The binder covers a face of exosporium protein D, from Bacillaceae, made mostly of beta strands, where exposed aromatic side chains and open backbone edges lie among charged residues. It meets this surface with two helices, a short strand and their neighboring loops. All structures and outcomes here are computed predictions for the interface, not measurements.

Target sequence: MSTKDKSKNCNCEKMVVLREAFGEIFRPCDGNTYTLIEATATPMENVVAEIGNFGDCSVTFHFLQENGGTINKTVPANTGVRVVQIPGRILLVSVTCNCPCGTGSQCDAGAFVTFSQCVCCCPDDHDD

Starting binder, the first lead: QNIFPFKFSPDDPDSELIGIIFQLVAELEEAGKKEEALEILNELMKIFPKYKMAQYVAEKFIDRIR

Structure prediction before any mutation:
């Protein structure tokens, strides 16, 4: 969206701030989806996620993108930690404790994400 | 309330607390209070032994600070 008369020249340098966030759940393997990390201000960019499954069922991590897409990563039971790089601008990290259903299976899944934020961006300096 | 640009595990109050503790540790680290940060990490690992992802992350923070 161009701004006809109010295009401010953003003279600040683009600053990349690196941040970290953690989420974990300890729930039954009942097929439910739980939120791990939710961006409340700006999306998470350049996401490197350490996703862990220490529980008795497989889990599927969901990375909701700003454009409406979702990137899914399934981690088998008792795998420990996997490192994945997630493209795009991410709003939400959630996890489904996949059901073998009917057993007393325990879901223990979590994510530790490192991501960047752009503090001073000029998305459209000039619009002829 | 939430002074961070994200929320942690709202469906698990213990995990939510752990997430807040990791943010506090990061602030202590940034303030140069490394011994205090390490002490909190060691206590976190004792208090929440069943949260295995938290154990993994706490170990990473300890290695980074030392």
């Amino acid at each position: 969206m161009s701004t006809k008369d109010k295009s401010k020249n953003c003279n600040c340098e683009k600053m990349v701030v690196l941040r970290e966030a953690f989420g974990e759940i300890f729930r039954p393997c009942d097929g439910n989806t739980y939120t791990l990390i939710e961006a409340t201000a700006t999306p998470m960019e350049n996401v490197v996620a350490e996703i862990g499954n220490f529980g008795d069922c497989s889990v599927t991590f969901h990375f909701l993108q700003e454009n409406g897409g979702t990137i899914n990563k399934t981690v088998p039971a008792n795998t420990g930690v996997r490192v994945v790089q997630i493209p795009g601008r991410i709003l939400l990290v959630s996890v489904t404790c996949n059901c073998p259903c009917g057993t007393g299976s325990q879901c223990d899944a979590g994510a530790f994400v490192t991501f960047s934020q752009c503090v001073c961006c000029c998305p459209d300096d000039h619009d002829d | 309330q939430n002074i961070f640009p994200f929320k942690f595990s709202p469906d698990d109050p213990d995990s939510e607390l752990i997430g807040i503790i990791f943010q506090l540790v990061a602030e202590l680290e940034e303030a140069g209070k490394k011994e205090e940060a390490l002490e909190i990490l060691n206590e976190l690992m004792k208090i929440f032994p069943k949260y295995k992802m938290a154990q993994y992350v706490a170990e990473k923070f300890i290695d980074r600070i030392r």

Edited residues always belong to the binder, and their contact partners to the target. Both chains have a Phe22.

## Design 1: positions 22, 54 and 56

This design has serine in place of Phe22, glycine in place of Ala54 and alanine in place of Tyr56. The first two originally touch target Phe22, while Tyr56 lies against Val81 and hydrogen-bonds to Glu50. The combination is predicted to be strongly deleterious. Ser22 and Ala56 make no lasting contact, and Gly54 keeps only its backbone bond to Glu24. Lost hydrophobic burial is the likely cost, though no single edit can be blamed.

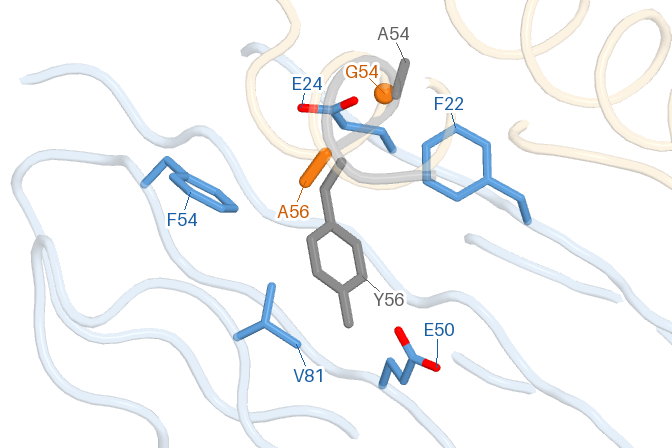
Glycine in place of Ala54 and alanine in place of Tyr56 near target Phe22, Glu50 and Val81, with old side chains gray, new ones orange and target residues blue. Here and below, any dashes link polar atoms that lie close in one sampled model; a bond that most other predictions lack is treated as absent in the text.

## Design 2: positions 22 and 51

Valine in place of Phe22 comes with asparagine in place of Tyr51, whose ring rests on Glu24 and Phe26. Against the current lead, the pair is predicted to be highly deleterious. Val22 still reaches target Phe22, and Asn51 hydrogen-bonds to Glu24 but leaves Phe26. These smaller side chains probably cover the target's rings less well.

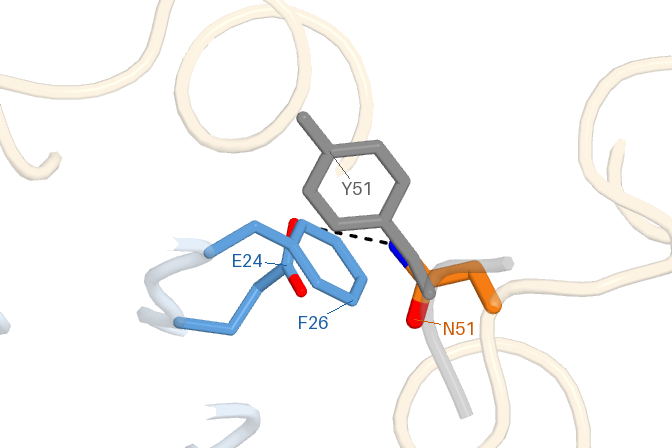
Asparagine in place of Tyr51, with target Glu24 and Phe26.

## Design 3: position 12

The edit is asparagine in place of Asp12, a loop residue hydrogen-bonded to the backbone of Phe26. It is predicted to be neutral. Asn12 bonds to the backbone of Glu24 instead, plausibly an even trade, and the lead stays.

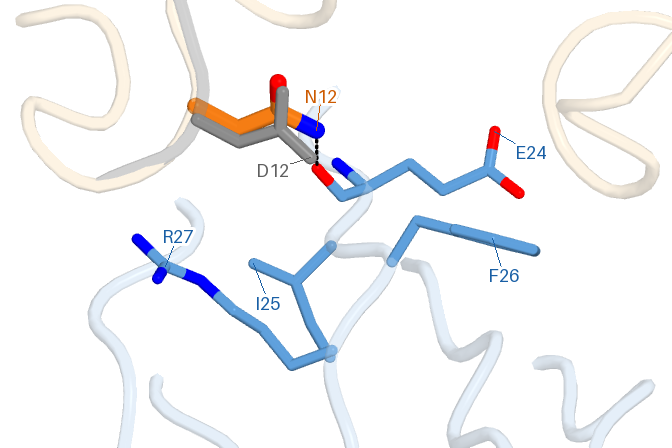
Asparagine in place of Asp12, beside target Glu24 through Arg27.

## Design 4: position 11

Next is glutamate in place of Asp11, which touches Tyr34 and hydrogen-bonds with Arg27 and Thr35. The prediction is neutral. Glu11 retains only the Tyr34 contact, suggesting that those bonds add little.

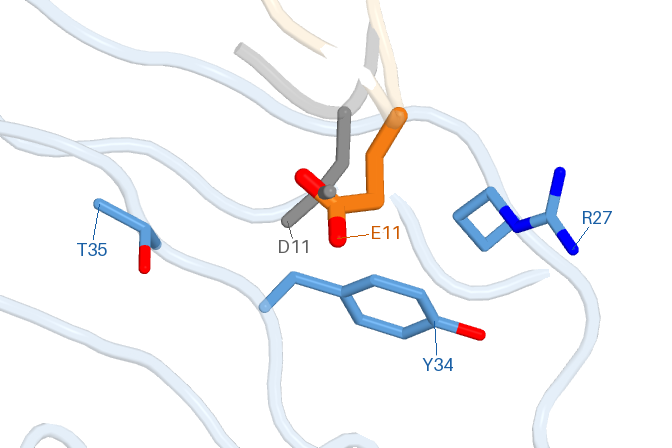
Glutamate in place of Asp11, near target Arg27, Tyr34 and Thr35.

## Design 5: positions 5, 6 and 9

Here we have glycine in place of Pro5, leucine in place of Phe6 and proline in place of Ser9. Pro5 makes backbone bonds to Thr40, Phe6 rests on Ala39 and Phe115, and Ser9 bonds to Glu24 and Leu36. The set is predicted to be neutral. Gly5 still pairs with Thr40, Leu6 only grazes it, and Pro9, lacking an amide hydrogen, loses its bonds. The contacts don't explain why this costs so little.

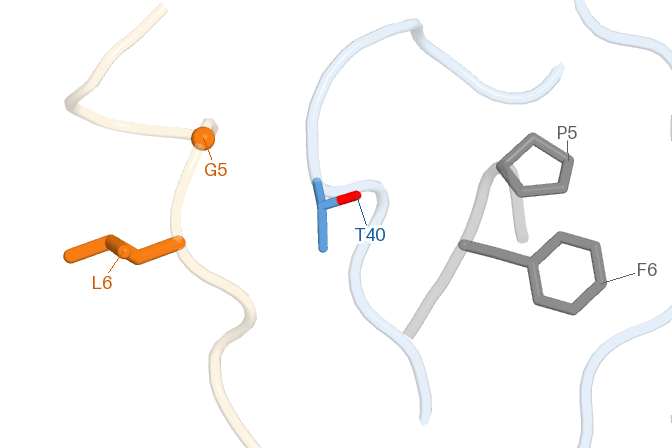
Leucine in place of Phe6 and glycine in place of Pro5 near target Thr40, with the old binder laid onto the new pose.

## Design 6: position 56

This design puts proline in place of Tyr56, the helix residue touching Glu50 and Val81. A large deleterious effect is predicted. Pro56 reaches neither partner, and since proline cannot donate a backbone hydrogen bond, it may also distort the helix.

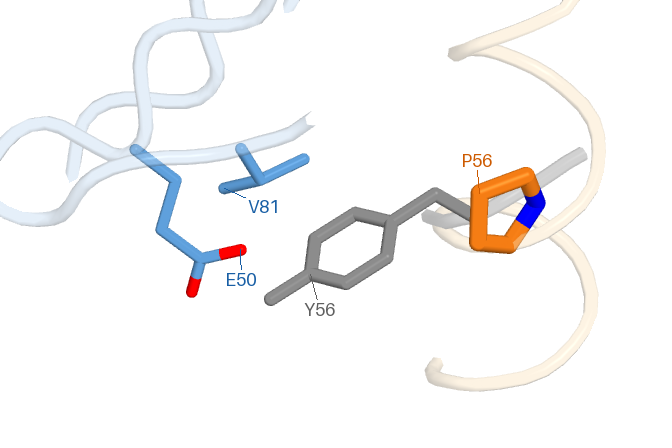
Proline in place of Tyr56, with target Glu50 and Val81.

## Design 7: position 15

The edit is lysine in place of Ser15, which sits against Glu24 and hydrogen-bonds to its backbone. This is predicted to be deleterious. Lys15 touches Glu24 without that bond, the binder moves, and its strand loses the backbone pairing with Glu38. Despite the complementary charge, lysine is probably too long for this spot.

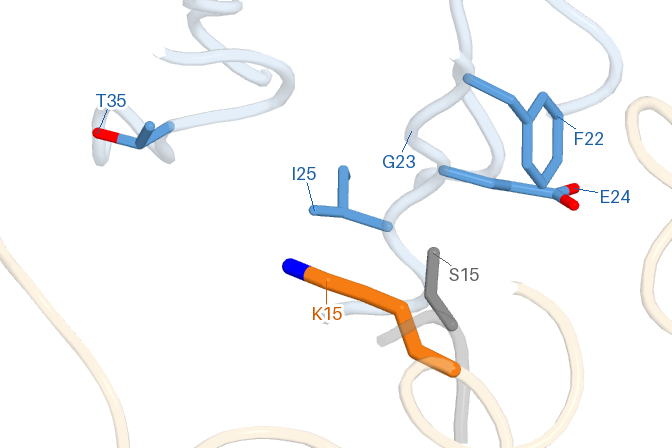
Lysine in place of Ser15, near target Phe22 through Ile25 and Thr35.

## Design 8: positions 6, 51 and 53

The edits are isoleucine in place of Phe6, serine in place of Tyr51 and leucine in place of Met53. Phe6 touches Ala39 and Phe115, Tyr51 covers Glu24 and Phe26, and Met53 spreads across a patch including target Phe22, Phe54 and Gly110. Together they are predicted to be neutral. Ile6 loses contact, Ser51 hydrogen-bonds to Glu24, and Leu53 holds part of the patch. The binder shifts, and a new salt bridge from its Asp12 to Arg27 may offset the losses.

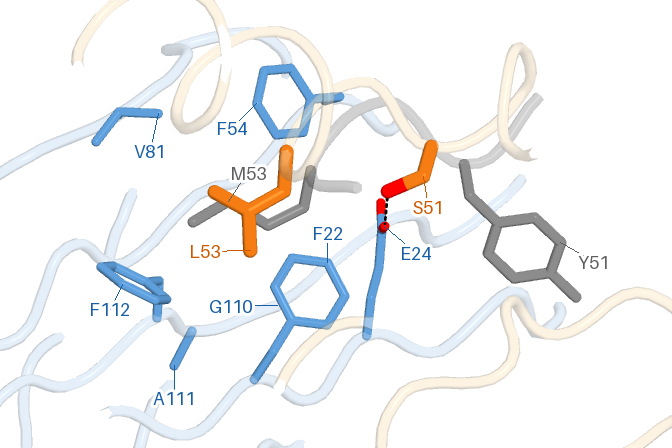
Leucine in place of Met53 and serine in place of Tyr51, near target Phe22, Glu24, Phe54 and Gly110.

## Design 9: positions 7, 11 and 51

Tyrosine in place of Lys7 joins asparagine in place of Asp11 and serine in place of Tyr51. Lys7 pairs with the Glu38 backbone and touches Thr40, Asp11 meets Arg27, Tyr34 and Thr35, and Tyr51 rests on Glu24 and Phe26. The predicted effect is neutral. Tyr7 trades the pairing for a hydrophobic patch including Ile37 and Phe115, Asn11 keeps the old contacts, and Ser51 bonds to Glu24. Gains and losses may cancel, and the ring at 51 again looks dispensable.

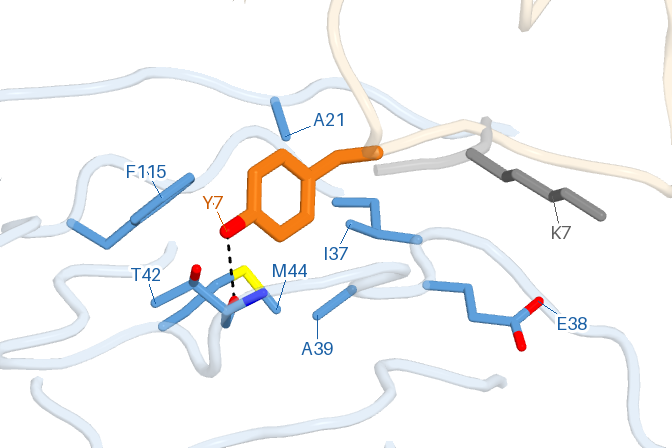
Tyrosine in place of Lys7, among target Ala21, Ile37, Ala39, Met44 and Phe115.

## Design 10: positions 7 and 8

Both edits are in the strand: glutamine in place of Lys7, which meets Glu38 and Thr40, and leucine in place of Phe8, which touches Ala21. They are predicted to be neutral. Neither new residue holds a consistent contact, so this stretch may contribute only modestly in the current lead.

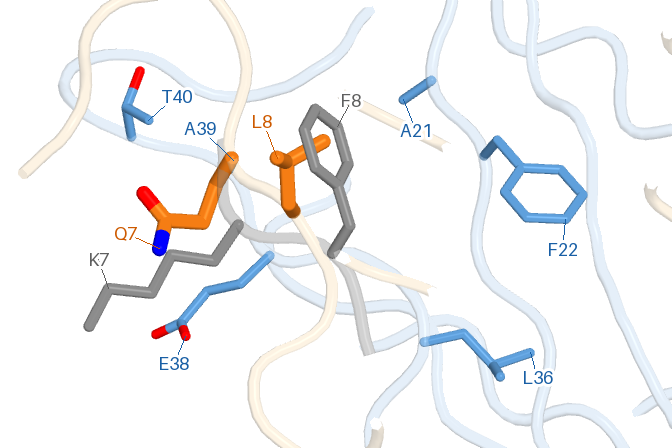
Glutamine in place of Lys7 and leucine in place of Phe8, near target Ala21, Glu38 and Thr40.

## Design 11: positions 8, 22 and 51

This design has histidine in place of Phe8, tryptophan in place of Phe22 and glycine in place of Tyr51. The old rings touch target Ala21, Phe22, and Glu24 with Phe26, respectively. The result is predicted to be severely deleterious. His8 keeps Ala21 and bonds to the backbone of target Phe22, Trp22 leaves that residue for Glu20 and Phe112, and Gly51 only brushes its partners. Since serine was tolerated at 51, suspicion falls on the lost pairing of phenylalanines, though no edit is isolated.

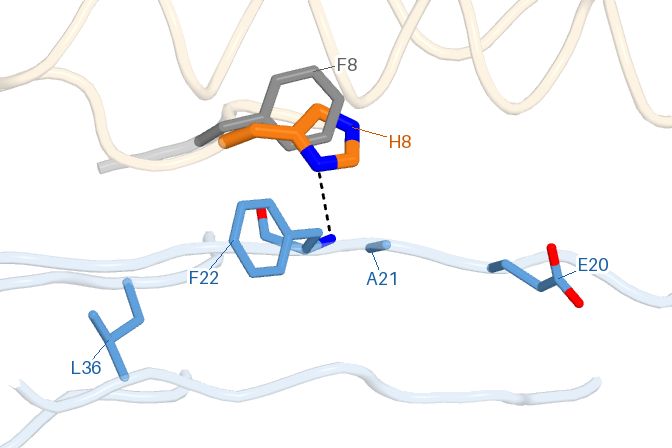
Histidine in place of Phe8, beside target Glu20, Ala21, Phe22 and Leu36.

## Design 12: positions 7 and 53

Arginine in place of Lys7, next to Glu38 and Thr40, comes with alanine in place of Met53, which spans the patch around target Phe22 and Phe54. The pair is predicted to be beneficial and becomes the current lead. Arg7 keeps the backbone pairing and adds a salt bridge to Glu38. Ala53 touches Phe54 and Ala109 and makes a backbone bond to Asp108, while binder Phe8 gains target Phe22 and Ile37. The salt bridge, closer seating over a smaller side chain, or both could be responsible.

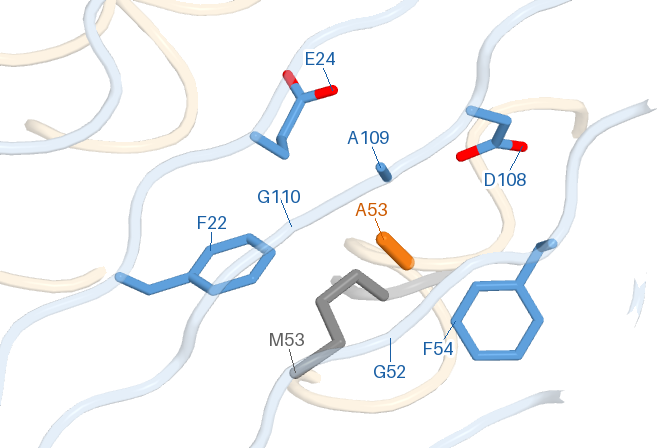
Alanine in place of Met53, near target Phe22, Phe54, Asp108 and Ala109.

## Design 13: position 26

The edit is isoleucine in place of Ala26, a helix residue with no regular target contact. The prediction is beneficial, so isoleucine is carried forward. Ile26 reaches Glu20, probably covering the nonpolar stem of that side chain, and the gain comes even though binder Tyr56 loses its hydrogen bond to Glu50.

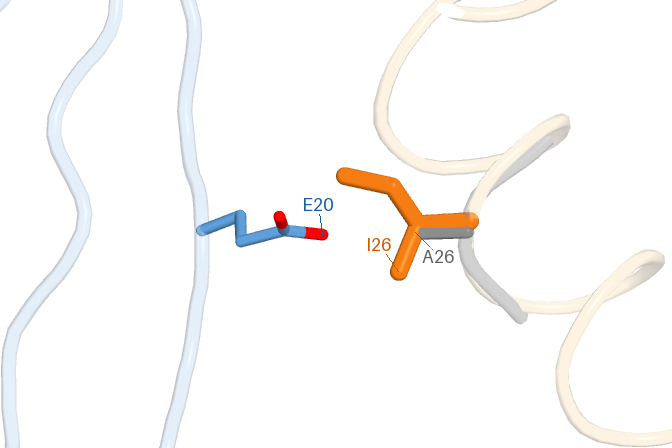
Isoleucine in place of Ala26, beside target Glu20.

## Design 14: positions 5 and 11

This design combines glycine in place of Pro5, which bonds to Thr40, with glutamate in place of Asp11, now only loosely near Arg27, Tyr34 and Thr35. It is predicted to be strongly deleterious. Glu11 skims Arg27, the binder repositions, Gly5 leaves Thr40, and binder Phe6 loses Ala39, Met44 and Phe115. Glycine's flexibility may loosen the strand, but both edits appeared in neutral designs earlier, so the effect seems to depend on context.

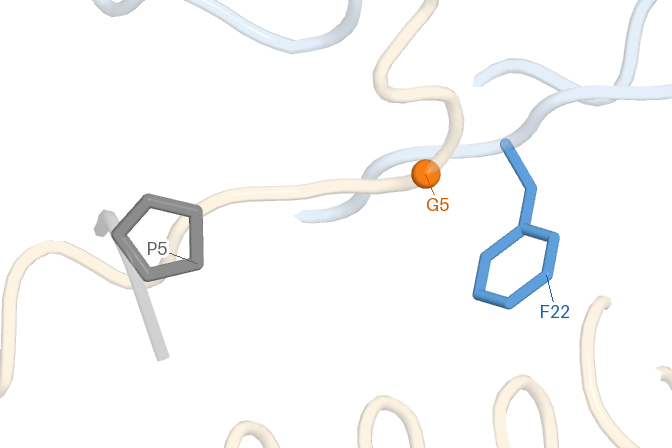
Glycine in place of Pro5, with target Phe22 and the old binder laid onto the new pose.

## Design 15: positions 6, 15 and 56

The edits are leucine in place of Phe6, glycine in place of Ser15 and arginine in place of Tyr56. In the current lead, Phe6 touches Ala39, Met44 and Phe115, Ser15 bonds to Glu24, and Tyr56 rests on Phe54 and Val81. The set is predicted to be beneficial, and all three are kept. Leu6 meets Arg19 and Ala39, Gly15 sits lightly by Glu24, and Arg56 maintains the Val81 contact, presumably through its long stem. Binder Phe4 gains Thr42 and Gln117, which may help, but the credit cannot be divided.

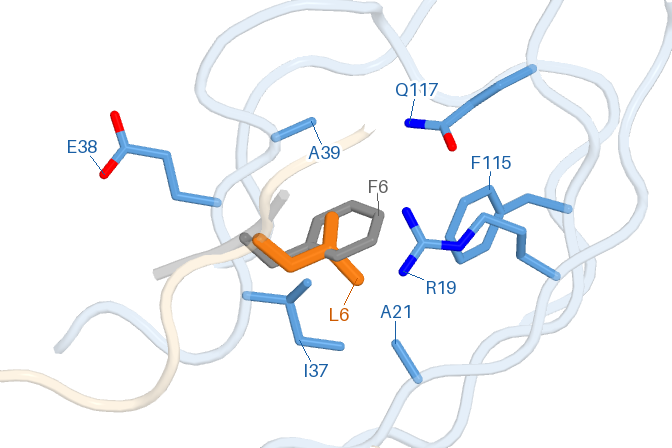
Leucine in place of Phe6, near target Arg19, Ala39, Phe115 and Gln117.

## Design 16: position 22

Here the only edit is glutamate in place of Phe22, which lies against target Phe22. The change is predicted to be highly deleterious. The binder can no longer be placed with confidence, so its contacts are unknown. A charge likely suits this hydrophobic site poorly, and the failure of every replacement design suggests that phenylalanine's shape matters too.

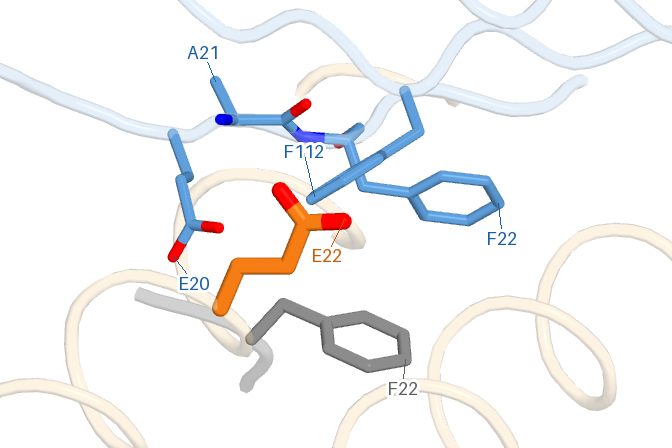
Glutamate in place of Phe22, laid onto the earlier design's pose near target Glu20, Phe22 and Phe112.

## Design 17: positions 26, 52 and 56

This design has valine in place of Ile26, tyrosine in place of Lys52 and glutamine in place of Arg56. Ile26 touches Glu20, Arg56 touches Val81, and Lys52 rests on Phe54 with backbone bonds to Glu24 and Asp108. A deleterious effect is predicted. Tyr52 preserves the old contacts, but Val26 hardly reaches Glu20 and Gln56 moves to Phe54. Shorter reach may be the cause, as may removing positive charge near an acidic surface.

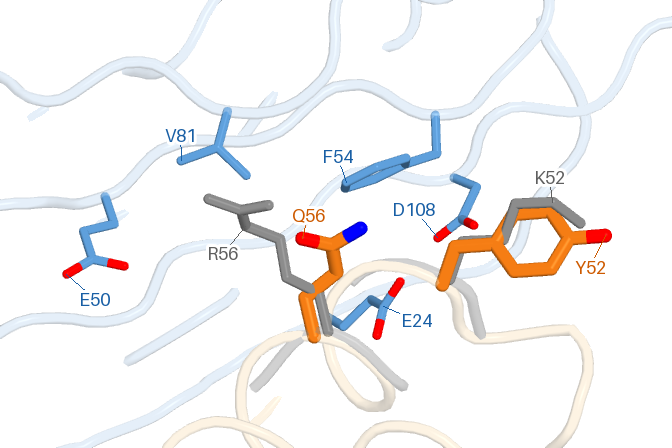
Tyrosine in place of Lys52 and glutamine in place of Arg56, near target Glu24, Phe54, Val81 and Asp108.

## What the target wants

The best overall is design 15, which carries Leu6, Arg7, Gly15, Ile26, Ala53 and Arg56. It is predicted to be far better than the start, with a confidently modelled interface.

Final binder: QNIFPLRFSPDDPDGELIGIIFQLVIELEEAGKKEEALEILNELMKIFPKYKAAQRVAEKFIDRIR

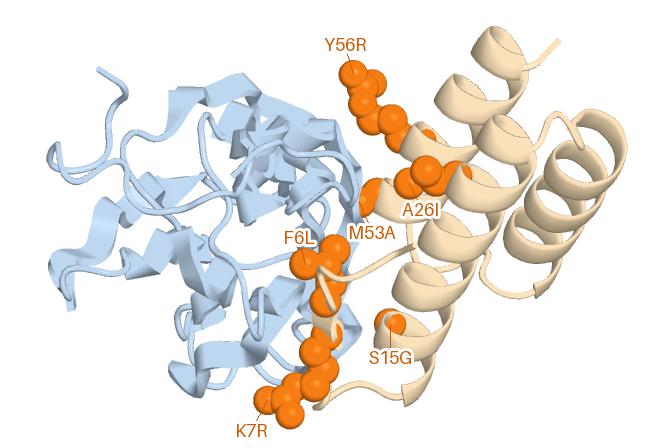
The final complex, with the target pale blue, the binder pale orange and side chains that differ from the start as orange spheres.

The predictions favor a hydrophobic cluster around target Phe22, built from binder Phe22 with Phe8, Ile18, Ala53, Ala54 and Val57, and extended onto Phe112 by Val57 and Phe61. They favor a hydrophobe long enough to reach Glu20 at binder position 26. From combined edits, they also point to small residues at 15 and 53 and a long side chain reaching Val81 at 56.

Around this core, the binder's backbone bonds to Glu24, Leu36, Glu38 and Thr40, while its Lys60 and Arg64 form salt bridges with Glu50 and Glu20, although those two were never varied. Binder positions 6, 11, 12 and 51 appear more forgiving. The predictions argue against replacing binder Phe22, putting proline at 56 or lysine at 15, and, more tentatively, loosening position 5 with glycine.